User: The target is a DUF4142 domain-containing protein from Flavobacteriales: MKSIGLLIFIFLFLTSCTGETAIDYNDTIIKPQLKIVEQMDSIFIPENSYATIQKHRKKLVETAESGLEETQILSDFQGNETFKKSAVDYFTYVKTYFGETPGIDSILYKFNSPERLKSLSEGVYKDTQGHFNRFLELENNLLSEQQKFAVEFNLKLDYRQLETP

The starting minibinder is: RRLLADADGDDDDDDVDDYSRRRAIFSVVLSIFSELLSKAFSGDDDDDSDEIYELAWEILQIFLALRRLR

Co-folded model of the target and the binder:
Amino acid sequence: MKSIGLLIFIFLFLTSCTGETAIDYNDTIIKPQLKIVEQMDSIFIPENSYATIQKHRKKLVETAESGLEETQILSDFQGNETFKKSAVDYFTYVKTYFGETPGIDSILYKFNSPERLKSLSEGVYKDTQGHFNRFLELENNLLSEQQKFAVEFNLKLDYRQLETP
Amino acid sequence: RRLLADADGDDDDDDVDDYSRRRAIFSVVLSIFSELLSKAFSGDDDDDSDEIYELAWEILQIFLALRRLR
């Protein structure tokens, strides 16, 4: 009565623990991050109306809020704490800058055509450039940490999606 | 469109090399955009600055197209 059932149960745990869990952990972070990339692309489609930009910007913030919430409840993954930490920083920045900056939709609208680009003041542009550079830094840090996570847990990263039309 | 996680390891190419090349290209294109806008701001001259804004905007469109993920 000891236990073929117990052995089967333990065996099922062993066969699913590391690979699927690491994939699920990665996907929890990366799914909303990829959605943010799509939403950024939608914001910057040339000749978007102000209303269209605002709609996509609000969806972007909503995605960052959801991604942050989901990421914050994750534990460290088997001693790796930096993938989660970089994701929290990324989602927090997107939520904060795009969700809380006064006049953000007006700023984004200025990048919609060359005529609107002329309406940028140097001060607004330099501030915007600083925020854009910070965003890119956080994005690069997240992708670097994803790569380290993948190496550590024997996951293959498929960069081909960046090249496939 | 999701980064694949697998145990089979079926890629021959070094994904790090592709990633580094793309980051370098993105950085160069964004630097050109920033330089063009800086030139437009310092010039204040309408006849040259219109062309500079058009070029800067075109460079921005190239940057955005290169960044697009699927």

Where do they meet?

Reply: Both the complexes and the binding outcomes described here are computed, not measured. The binder's opening loop lies along target L155 to Y159. Its first helix reaches target Y125, Q129 and N140, and its second covers target F44, P46 and the stretch from F111 to K118.

User: With the starting binder as the reference, what about F to I at position 41, D to S at 50 and R to W at 70?

Reply: Predicted binding is weaker. Binder I41 keeps target E122 and Y125 but loses L120 and S121, which the larger ring reaches. Binder S50 trades a salt bridge with target K118 for a hydrogen bond. Either loss could matter, while position 70 has no lasting contact before or after.

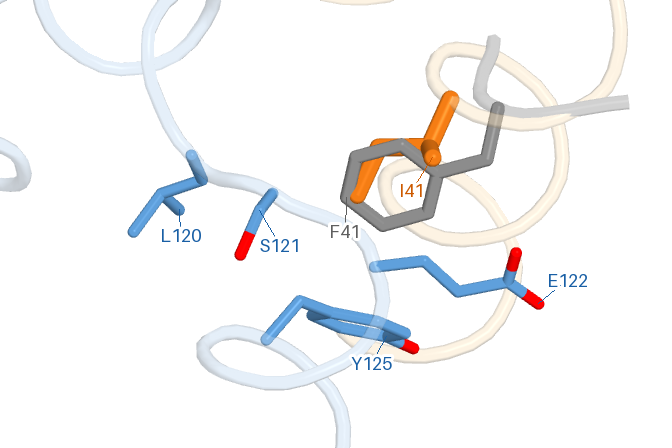
F to I at 41 near target L120, S121, E122 and Y125, with the old side chain gray, the new orange and the target blue. These views use one predicted model apiece and draw its polar contacts as dashes; the description keeps to bonds found in a majority of the models.

User: R to A at position 23?

Reply: The modelled interface is essentially unchanged, so the reference stays. Arginine rests against target N140 and alanine only grazes it, suggesting that this contact contributes little.

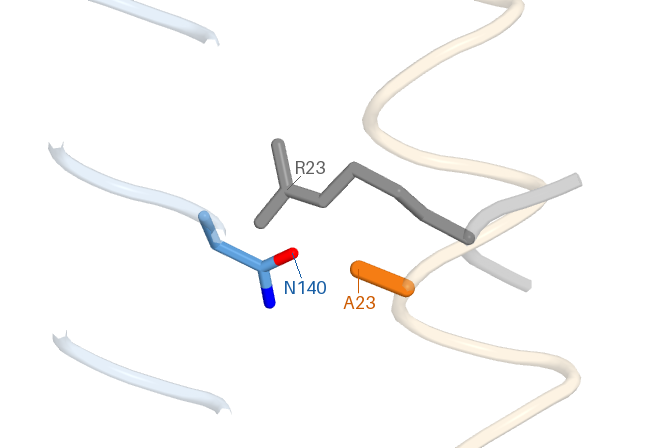
R to A at 23 beside target N140.

User: L to N at position 3, R to I at 22, Y to D at 53 and L to F at 64?

Reply: The modelled interface deteriorates sharply, with no reliable placement of the binder. In the reference, binder L3 leans on target L157 and D158, Y53 on target L117 and K118, and L64 on target F44. Polar replacements at 3 and 53 may remove useful packing, but the edits cannot be separated.

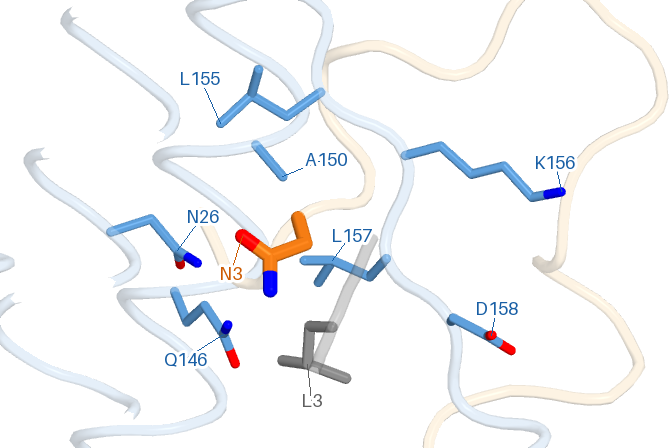
L to N at 3, overlaid on the earlier pose, near target L157 and D158.

User: R to K at position 1, L to F at 4, D to N at 18 and F to W at 33?

Reply: This mutant has weaker predicted binding and an uncertain pose. Of the original residues, only F33 packs firmly, against target F111 and Y125. Tryptophan might be too bulky there.

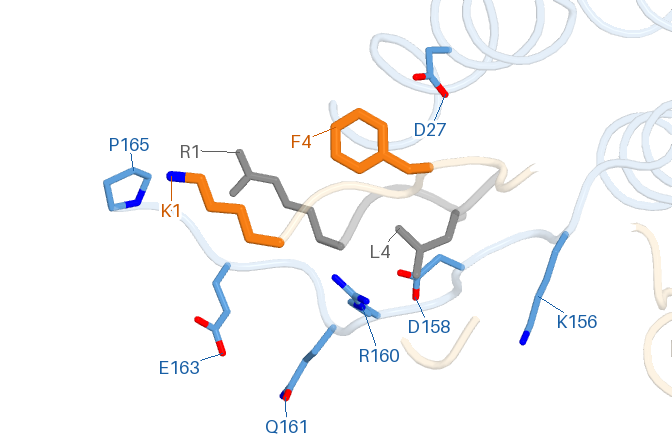
L to F at 4 and R to K at 1 near target K156, D158 and Q161.

User: D to G at position 11, L to F at 37 and L to R at 69?

Reply: Predicted binding is much weaker, and the pose is unresolved. Binder L37 sits against target L117 and Y125, where a rigid ring may fit poorly. The other two positions have little or no contact, though their edits could also contribute.

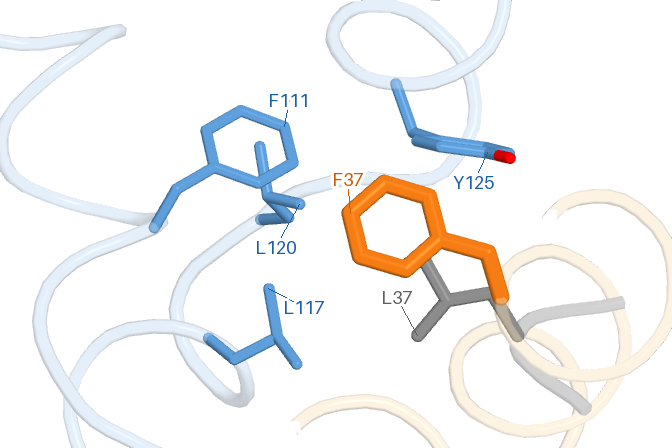
L to F at 37, overlaid on the earlier pose, near target L117 and Y125.

User: D to S at position 6, D to P at 12, V to R at 16 and Y to Q at 19?

Reply: The modelled interface improves, and this mutant becomes the reference. Local contacts do not explain why: binder position 6 gives up packing on target K156, position 19 gives up target L143 and Y159, and neither P12 nor R16 makes steady contact. The pose shifts, so the benefit may lie in the overall fit.

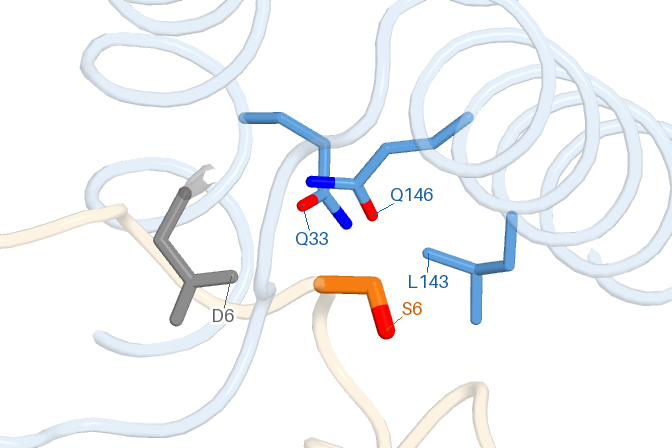
D to S at 6, with the old binder overlaid on the new pose and target Q33, L143 and Q146 drawn.

User: S to V at position 34?

Reply: Predicted binding becomes far weaker, with no dependable pose. The serine hydrogen-bonds to target Y125 and Q129. Valine's side chain cannot, and its branching suits helices poorly, so this spot probably prefers a polar residue.

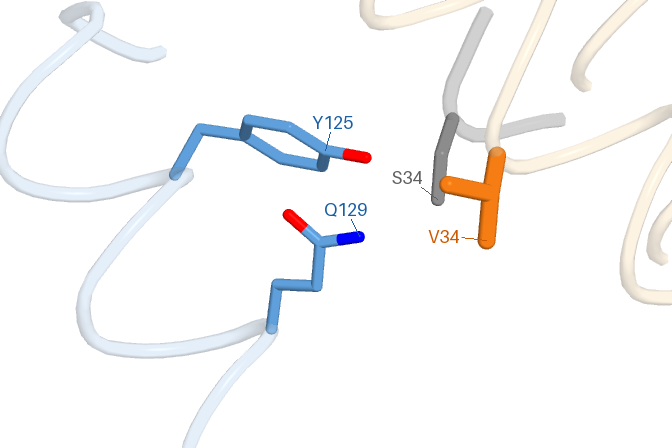
S to V at 34 beside target Y125 and Q129.

User: R to N at position 23, L to E at 30, L to K at 37 and L to F at 60?

Reply: The modelled interface deteriorates severely, leaving the binder's position uncertain. Charges replace the leucines at 37, against target L117 and Y125, and at 30, near target L136. Burying them could be costly, although the edits facing target N140 and F111 may share responsibility.

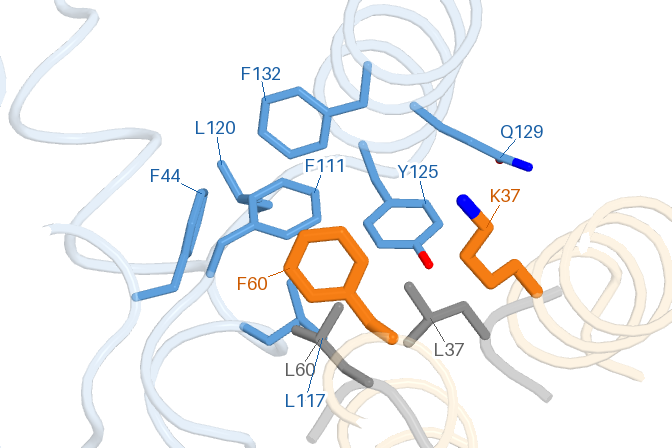
L to K at 37 and L to F at 60 near target F44, F111, L117 and Y125.

User: E to W at position 54?

Reply: Much weaker binding is predicted, without a trustworthy pose. The glutamate lies against target P114. That contact alone does not explain the drop, though a large ring may crowd the spot.

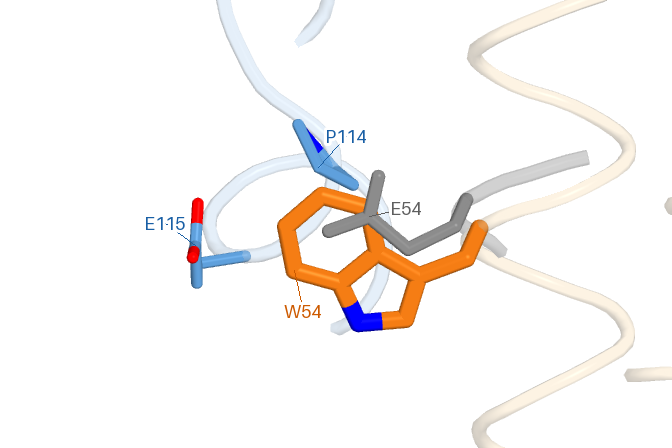
E to W at 54 beside target P114 and E115.

User: L to F at position 3, L to V at 4 and R to N at 68?

Reply: The modelled interface deteriorates. In the current reference, binder L3 packs against target I23 and L155 to L157, L4 against target D27, I30, K31 and L34, and R68 against target D41. All the replacements make only glancing contacts, suggesting that the leucines and long arginine fit better.

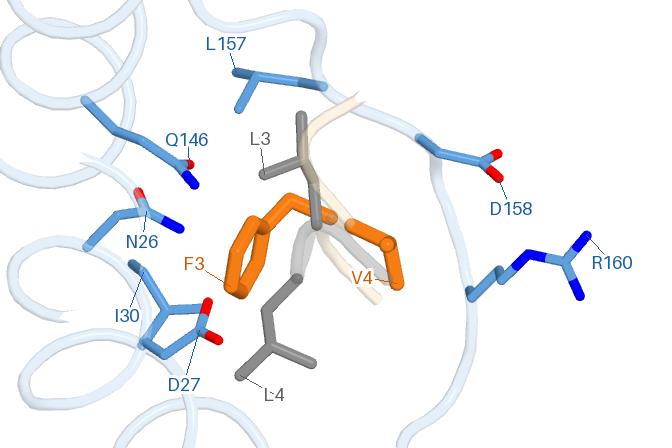
L to F at 3 and L to V at 4 near target D27, I30 and L157.

User: L to K at position 4, D to S at 8 and L to P at 30?

Reply: Predicted binding is far weaker, and no clear pose emerges. Lysine brings charge to the binder's contact with target I30 and L34, while proline may break the first helix. Either is a plausible cause; binder D8 has no steady contact to lose.

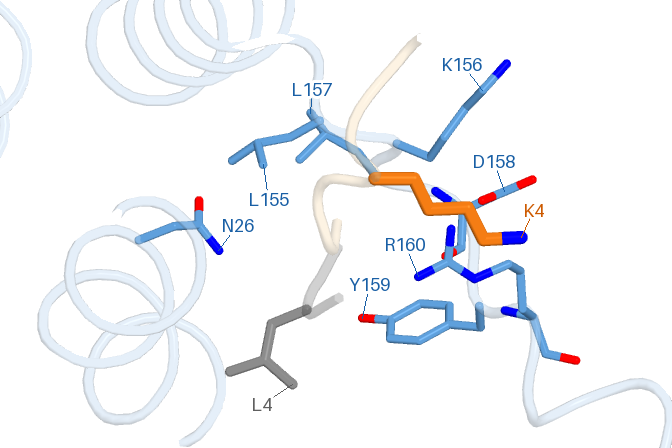
L to K at 4, overlaid on the earlier pose, near target L155 to R160.

User: L to M at position 37?

Reply: Predicted binding is stronger, making this the reference. Methionine keeps the contacts with target L117 and Y125, and its flexible, unbranched chain may settle between them more easily. Elsewhere, binder L3 gains a backbone hydrogen bond to target Q146, while binder S34 loses its bond to target Y125.

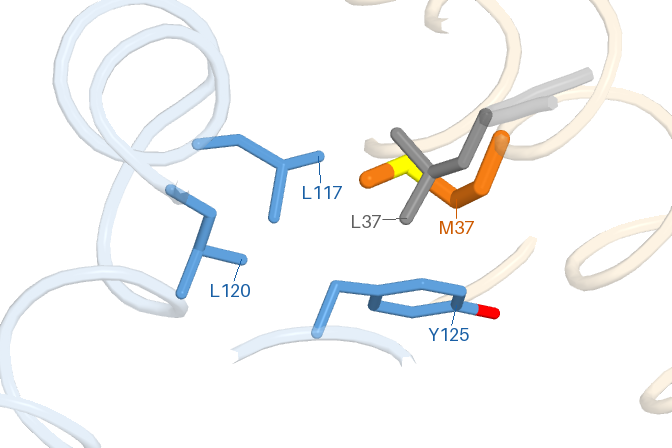
L to M at 37 beside target L117, L120 and Y125.

User: L to G at position 3, A to P at 7, D to P at 11 and W to H at 57?

Reply: The modelled interface deteriorates. Contacts offer little explanation: binder H57 retains tryptophan's partners, target P46 and N112 to P114, and both H57 and G3 add hydrogen bonds. Smaller side chains may bury less surface, or the prolines may constrain the loop.

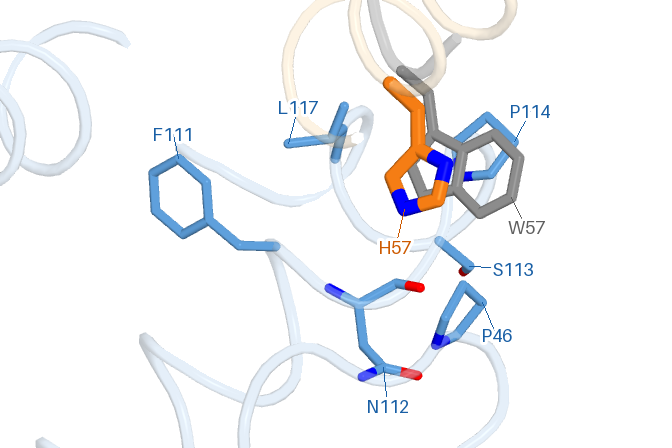
W to H at 57 near target P46, N112, S113 and P114.

User: L to F at position 60 alone?

Reply: Predicted binding is weaker. The ring extends the contact from target F111 to F44 and F132, but the binder's opening loop loses contacts with target N26, D27 and Q146. Extra bulk here may unseat that distant loop.

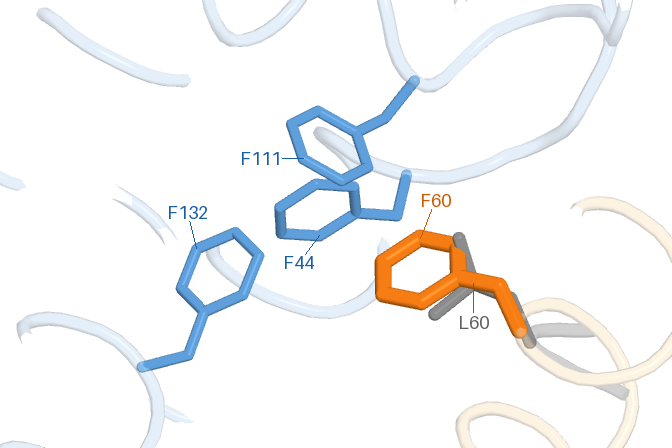
L to F at 60 among target F44, F111 and F132.

User: D to V at position 15, S to E at 34 and L to F at 60?

Reply: The modelled interface improves, and all three edits enter the reference. Binder V15 packs on target L157 and Y159, which aspartate only brushes. Binder E34 keeps the hydrogen bond to target Q129 and adds N133, while F60 meets target F44 and F111. Since F60 alone fares worse, the gain presumably needs one or both of the other edits.

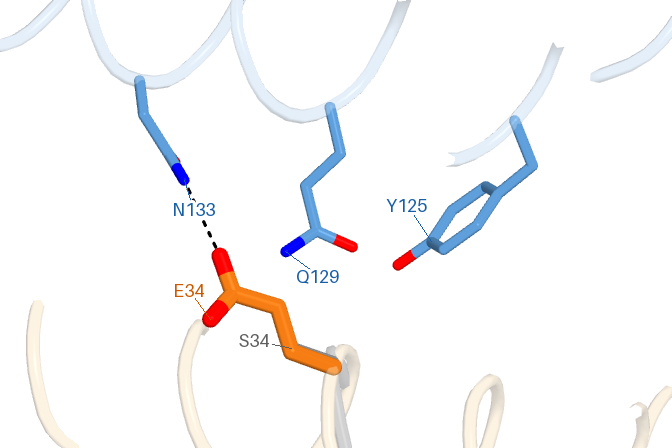
S to E at 34 near target Y125, Q129 and N133.

User: D to R at position 13?

Reply: Stronger binding is predicted, and the edit is kept. A hydrogen bond to target Q147 gives way to packing on target V151, probably through arginine's long hydrocarbon stem. Removing an acid from this very acidic binder stretch may also help.

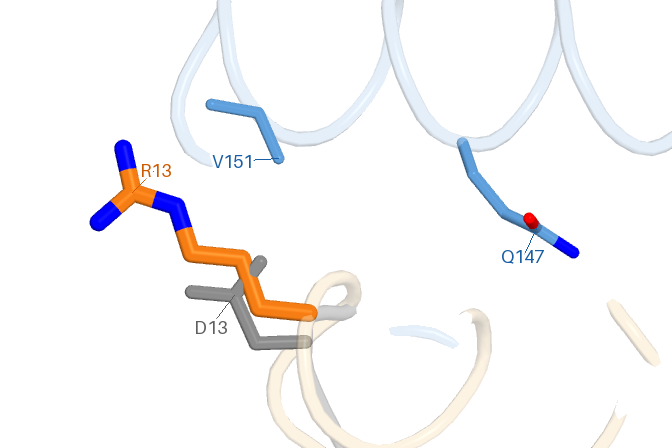
D to R at 13 beside target Q147 and V151.

User: Which design is best overall?

Reply: This last mutant, with far stronger predicted binding than the start: RRLLASADGDDPRDVRDDQSRRRAIFSVVLSIFEELMSKAFSGDDDDDSDEIYELAWEIFQIFLALRRLR

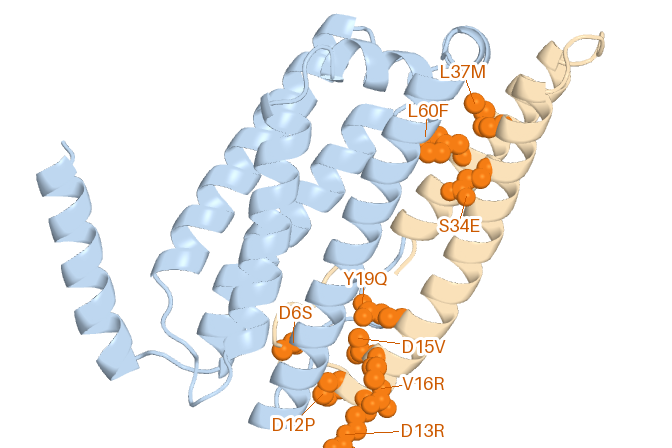
The final complex, with the target pale blue, the binder pale orange and side chains differing from the start as orange spheres.

User: What does this target want from a binder?

Reply: The predictions favor hydrophobic binder residues F33, M37, F41, Y53 and W57 over target F111 to Y125, with a flexible side chain at 37. They also favor a polar residue at 34 facing target Q129, and retain binder D50's salt bridge to target K118. At the other end, they favor binder L3 and L4, backbone pairing along target K156 to D158, V15 against target L157 and Y159, and arginine at 13 against target V151. Some of these preferences rest only on grouped edits.

The predictions argue against valine at 34, tryptophan at 54 and phenylalanine at 60 on its own. Less certainly, they discourage charge at 4 or 37 and proline at 30.